The target is a DUF2188 domain-containing protein from Actinomycetes.

Target sequence: MPNGDVHTVHRDGTWLNEVEGQHAPLDGTFDRKDDAVAAGRKDADARGVEHVIHGLDGQIHEKNSHGHDPRNVPG

Starting nanobody, numbered sequentially along the chain: QLQLVESGGGLVQAGGSMRLSCAASGSISNHAMGWHRQAPGKQRELVAAIAKGDTEYDDSVKGRFTISRDNTKNTVYLQMNSLKVEDTAVYYCARTVSSHHGSRTYWGQGTQVTVSS

In silico complex, binder last:
């Protein structure tokens, strides 16, 4: 598994970003997925790691944010 | 442990409508809730999911199915319109808890939906 990847997940009524290997999630919780994804992308880019986006079903919906437009995920 | 009980399934003609209900034994307001379906010989697949600020739909049901919830009744609904034979499946209510370590899904018992031509 890649170390330190940023994950956007839904938990306890909000979206949040977590870093693999870190105990606490990153600062910020978000009511809307798009806002959490934008923050997580910025953090992953700054860290030089991948950004893994989970759906409400817990499955990975999008991975590998190399400047591509993730808003094109259907749903 | 939150218990989920589905109801509302049955036989319906293609082009028809049906509403499924999922009654939860406790609060759902802070959870990701959803509907999945499993046709014979196939894997269980997401149909729709709902949380506080977002909904998600499988492409095959967009524009035909609507997920909703009533937090005061701890109930999730799936309104299914313009039903097709390929919508035939067992439909399961789900609650999902996610982290970067993975996810855990809690399932109901399922309700059969059969769409006849």
């Amino acid at each position: 598994m890649p170390n330190g990847d940023v994950h956007t997940v839904h938990r306890d009524g909000t979206w949040l970003n977590e870093v693999e290997g870190q105990h606490a999630p990153l600062d910020g919780t978000f009511d809307r997925k798009d806002d959490a994804v934008a923050a997580g992308r910025k953090d992953a880019d700054a860290r030089g790691v991948e950004h893994v986006i989970h759906g409400l079903d817990g499955q990975i919906h999008e991975k590998n944010s190399h400047g591509h437009d993730p808003r094109n995920v259907p749903g | 442990q939150l218990q989920l009980v589905e109801s509302g399934g049955g036989l319906v003609q293609a082009g028809g409508s049906m509403r499924l209900s999922c009654a939860a034994s406790g609060s759902i307001s802070n959870h990701a809730m959803g509907w999945h379906r499993q046709a014979p010989g196939k894997q269980r697949e997401l149909v729709a999911a709902i949380a506080k600020g977002d909904t998600e739909y499988d492409d095959s049901v967009k524009g035909r199915f609507t997920i909703s919830r009533d937090n005061t009744k701890n109930t999730v609904y799936l309104q299914m319109n313009s039903l097709k034979v390929e919508d035939t499946a067992v439909y399961y209510c789900a609650r999902t808890v996610s982290s970067h370590h993975g996810s855990r899904t809690y399932w109901g018992q399922g309700t059969q939906v059969t769409v006849s031509s």

All structures and binding effects described here are computed, and none has been measured at the bench.

## Design 1: V97->Q and H100->Y

Both mutations are in CDR3. V97 has no steady target contact, while H100 lies against target H7, E18 and E20 and hydrogen-bonds to E18 through backbone and side chain. The design is predicted to bind more tightly than the start and becomes the template.

Q97 hydrogen-bonds to target D12. Y100 keeps the packing and backbone bond, trading the side-chain bond for one to the backbone of target G21. Either new bond could contribute.

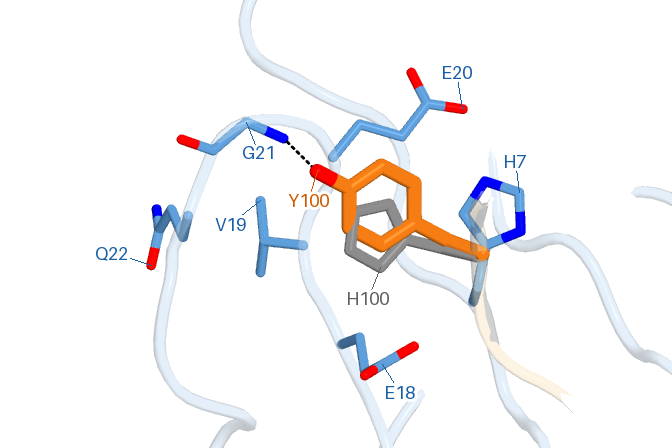
H100->Y, with the old side chain gray, the new one orange, and target residues including H7, E18, E20 and G21 blue. In every panel, a dashed line is a polar contact in that particular model; a bond that most other predictions lack is treated as absent in the text.

## Design 2: G53->Y

G53, in CDR2, hydrogen-bonds through its backbone to target R32. With tyrosine, predicted binding is improved, and the mutation joins the template.

Y53 retains that bond and rests against target D31 and R32, probably covering surface that glycine leaves bare.

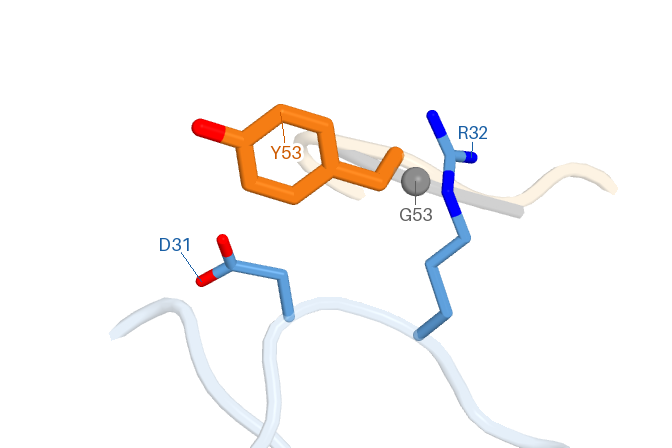
G53->Y beside target D31 and R32.

## Design 3: E56->L and S103->G

CDR2 residue E56 forms a salt bridge with target K33, contacts target G55 and L56, and hydrogen-bonds to the latter's backbone. S103, in CDR3, touches target G58. This pair is expected to give a much weaker binder and is dropped.

The new leucine meets target L56 and H61 but makes neither polar interaction, and G103 has no steady contact. These losses apparently outweigh any relief from removing a negative charge near target D57.

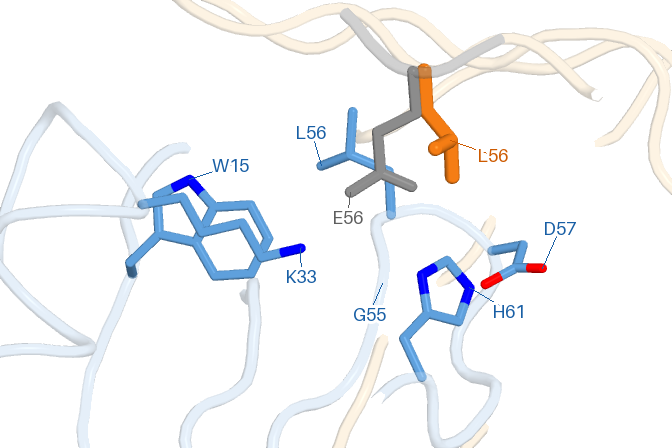
Binder E56->L among target K33, G55, L56, D57 and H61.

## Design 4: A49->V and S99->G

A49, in CDR2, sits against target L56, while S99, in CDR3, only grazes target V9, R11, E18 and H54. Predicted binding is sharply reduced, so the template stays.

The complex cannot be modelled reliably, leaving no contacts to interpret. Valine may crowd target L56, or glycine may loosen CDR3.

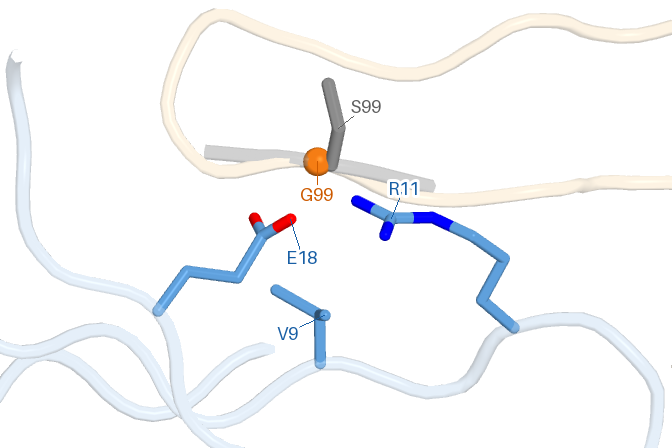
S99->G near target V9, R11 and E18.

## Design 5: A49->I

Here A49, the alanine against target L56, changes alone. The design is predicted to bind much more weakly and is set aside.

I49 reaches target L56 and D57, but binder A32 loses target L56 and binder S103 loses target G58. The bulky, branched side chain probably props the surfaces apart.

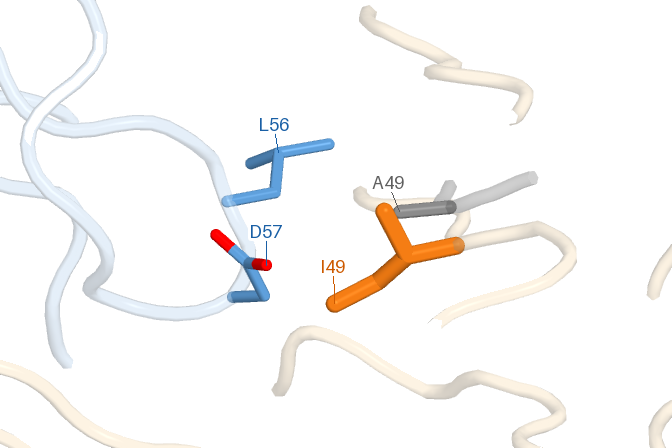
A49->I with target L56 and D57.

## Design 6: D54->Y and Y100->T

D54, in CDR2, hydrogen-bonds to target W15 and the K33 backbone. Binder Y100 covers target H7, E18 and E20 and bonds to E18 and G21. A far weaker binder is expected, and neither mutation is kept.

No dependable binding arrangement emerges. Losing the aspartate's bonds or the ring at 100 could each matter, but this design cannot separate them.

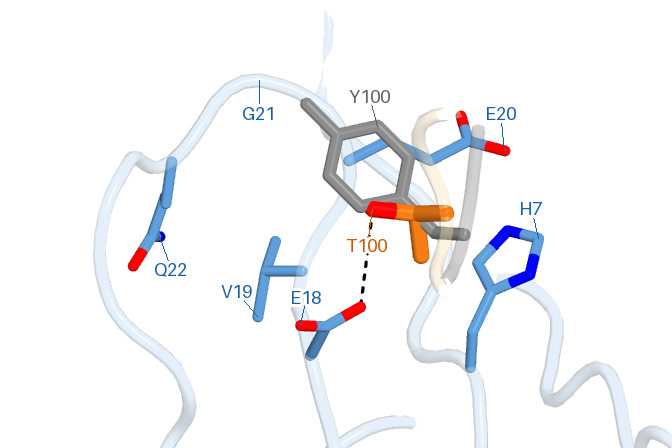
Y100->T with target H7, E18, E20 and G21.

## Design 7: A51->V and S99->D

A51, in CDR2, contacts target H10 and L56, and binder S99 brushes target V9, R11, E18 and H54. Predicted binding is reduced, and the template stands.

Both new residues keep the same neighbours, but binder S98 loses its backbone hydrogen bond to target R11. Extra bulk at 51, or a negative charge near target E18, might displace CDR3.

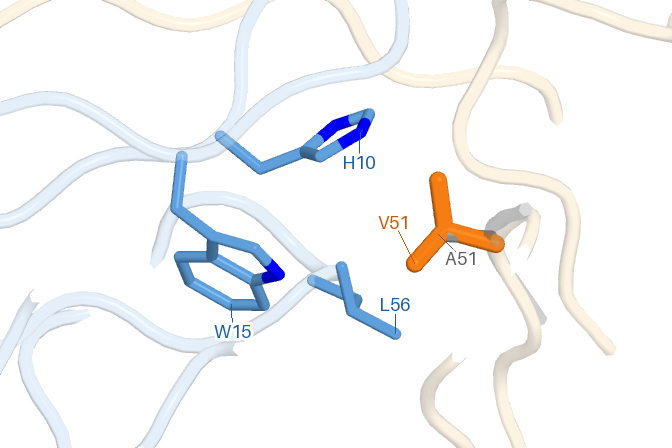
A51->V near target H10, W15 and L56.

## Design 8: D54->K

This mutation reverses the charge of D54, which bonds to target W15 and the K33 backbone. The result is predicted to bind far more weakly and is discarded.

K54 touches target K33 and L56 but makes neither hydrogen bond. Its side chain cannot accept them, and a positive charge beside target K33 is probably unfavorable too.

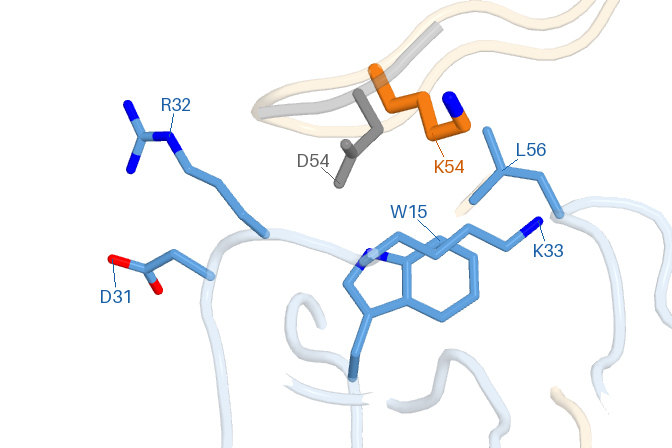
D54->K with target W15, K33 and L56.

## Design 9: A32->L

A32, in CDR1, rests on target L56. Leucine greatly reduces predicted binding, so alanine stays.

L32 still touches target L56, but the nanobody shifts. Binder K52 gains a salt bridge with target D31, while binder N30, T96 and S98 lose interactions with target G13, D57 and R11, respectively. There seems to be too little room for leucine.

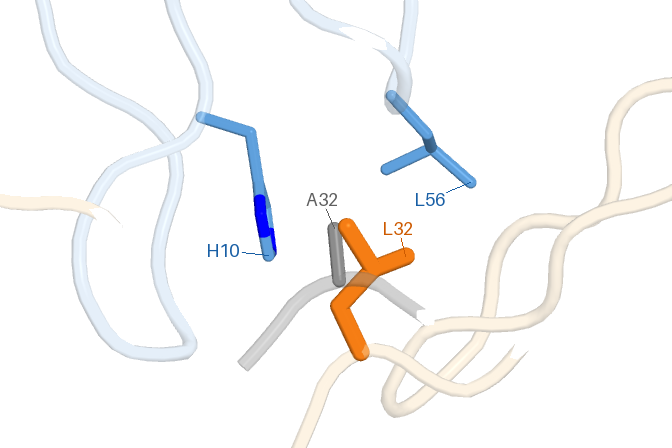
A32->L beside target H10 and L56.

## Design 10: S99->Q

S99, in marginal contact with target V9, R11, E18 and H54, now changes alone. Predicted binding is essentially unchanged, and the template keeps serine.

Q99 leans on target R11, a contact that appears to add little.

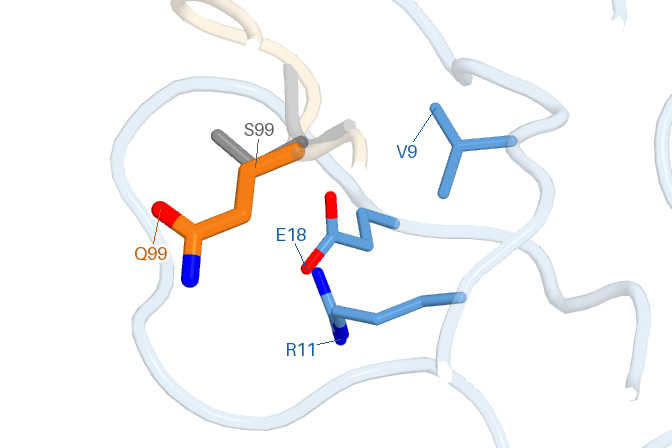
S99->Q near target V9, R11 and E18.

## Design 11: Y100->T

Y100 spans target H7, E18 and E20, with hydrogen bonds to E18 and G21. With threonine, the nanobody is predicted to bind more weakly, so tyrosine remains.

T100 touches target H7 and E20 and gains a side-chain bond to E18. It loses the packing and backbone bond with E18, as well as the G21 bond, and is probably too short for this patch.

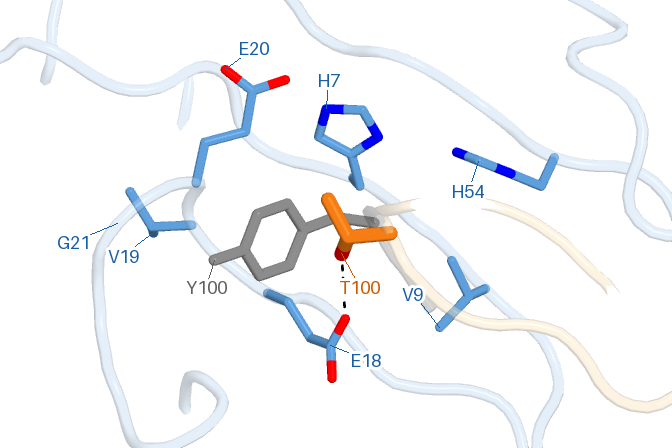
Y100->T among target H7, V9, E18, E20 and G21.

## Design 12: H31->Q

H31, in CDR1, makes only glancing contact with target H10. The glutamine variant is expected to be a much stronger binder and becomes the template.

Q31 settles against target D12. Binder N30 exchanges its backbone bond with target G13 for packing, binder A32 gains target H10, and binder K52 gains target D31. The flexible glutamine may let CDR1 and CDR2 seat more closely.

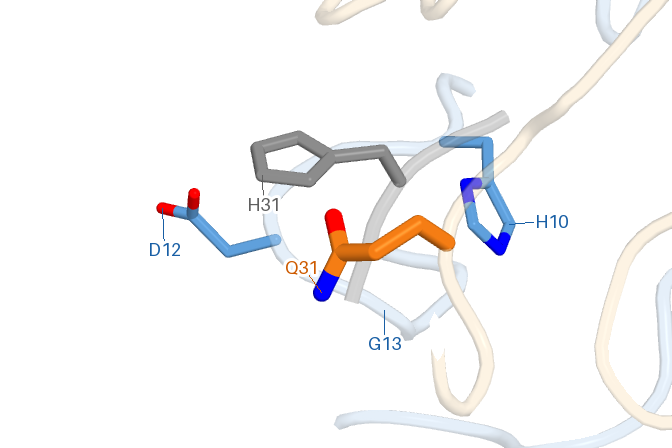
H31->Q with target H10, D12 and G13.

## Design 13: D54->Y

In this template, D54 lies against target W15 and K33 and still hydrogen-bonds to both. Predicted binding is greatly reduced, and the mutation is not kept.

Y54 contacts target W15, K33 and L56 and bonds to K33, but the aspartate's original bonds disappear. Binder E56 also loses its salt bridge, and binder Q97 its hold on target D12. The ring likely disrupts a polar network that added packing cannot replace.

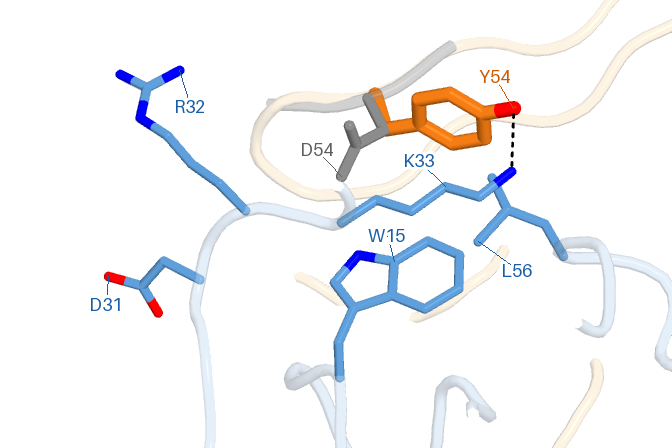
D54->Y with target W15, K33 and L56.

## Design 14: Y53->E

Y53, in CDR2, rests against target D31 and R32. The glutamate variant is predicted to bind about as tightly, leaving the template as it is.

E53 keeps both contacts despite the like charge on target D31, although binder D54 and Q97 lose some packing. Having a side chain to cover this spot seems more important than having an aromatic one.

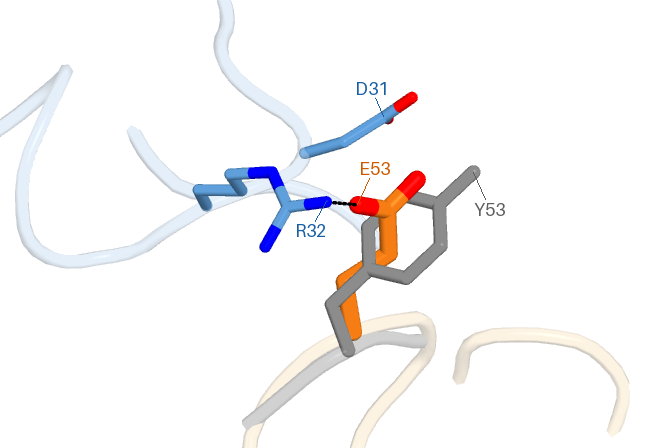
Y53->E beside target D31 and R32.

## Design 15: Y100->M

Methionine replaces the CDR3 tyrosine that covers target H7, E18 and E20 and bonds to E18 and G21. Predicted binding is about the same, and Y100 stays.

M100 preserves that packing and the backbone bond to target E18, and adds target V19. The G21 bond goes, as does the contact between binder S98 and target V9. A large side chain thus appears sufficient without the hydroxyl.

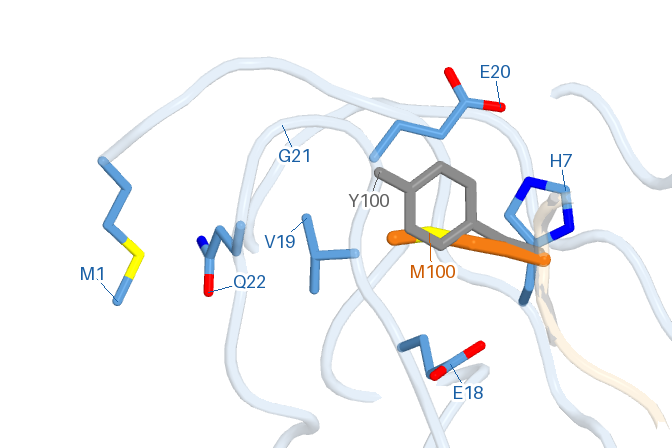
Y100->M with target H7, E18, V19, E20 and G21.

## Design 16: Q97->D

Q97, in CDR3, touches target D12 and hydrogen-bonds to its backbone. Aspartate is expected to give a comparable binder and is not adopted.

D97 keeps the bond and lies against target R11 instead, while binder Q31 gains a bond to the target G13 backbone. The preserved bond may explain the tolerance.

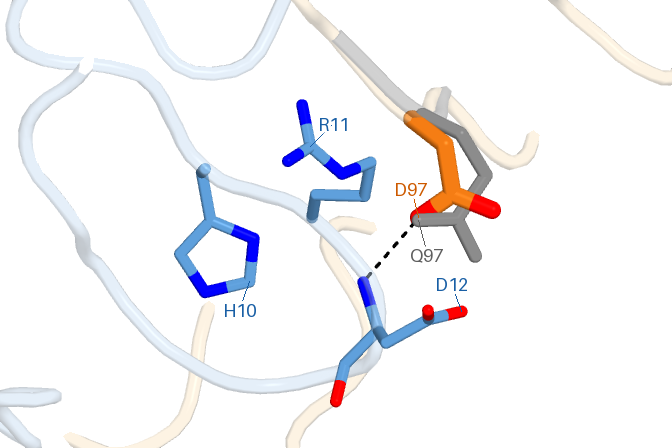
Q97->D near target H10, R11 and D12.

## Design 17: N30->S

N30, in CDR1, contacts target G13. Serine leaves predicted binding roughly unchanged, and the template retains asparagine.

S30 makes the same contact. Binder Q31 and Q97 lose their packing against target D12, and the contacts do not explain why this costs so little.

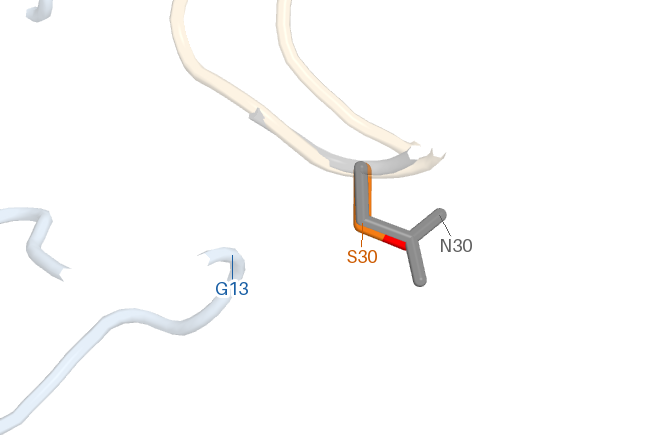
N30->S beside target G13.

## What the predictions favor

Design 12 is the best overall. It carries H31->Q, G53->Y, V97->Q and H100->Y and is predicted to bind much more tightly than the start, with a confidently modelled interface.

Final sequence: QLQLVESGGGLVQAGGSMRLSCAASGSISNQAMGWHRQAPGKQRELVAAIAKYDTEYDDSVKGRFTISRDNTKNTVYLQMNSLKVEDTAVYYCARTQSSYHGSRTYWGQGTQVTVSS

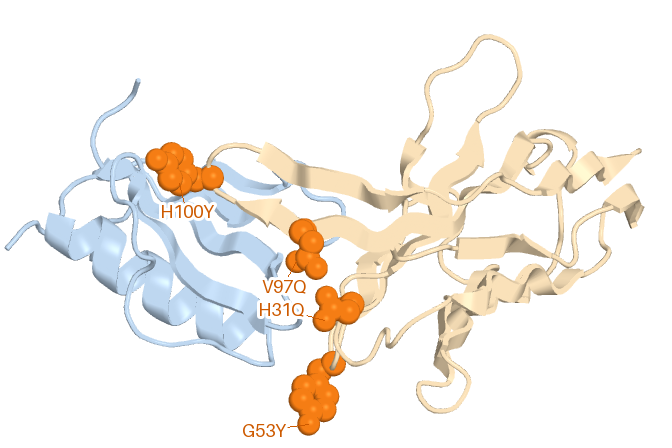
The final complex, with the target pale blue, the binder pale orange, and side chains that differ from the start as orange spheres.

Around target L56, the predictions favor small side chains: alanine at binder positions 32 and 49, and probably 51. Near target W15 and K33, they favor acidic hydrogen-bond acceptors: binder D54 and probably E56. The evidence for 51 and 56 comes only from paired mutations.

Glutamine is strongly preferred to histidine at binder position 31, beside target D12. Position 53 suits tyrosine or glutamate against target D31 and R32, and position 100 suits a large residue, tyrosine or methionine, across target H7, E18 and E20. Position 97 accepts glutamine or aspartate, both bonding to the target D12 backbone, while 30 and 99 each tolerate a neutral polar swap.

The predictions argue against extra bulk around target L56, a positive or aromatic replacement for binder D54, and a short side chain at binder position 100.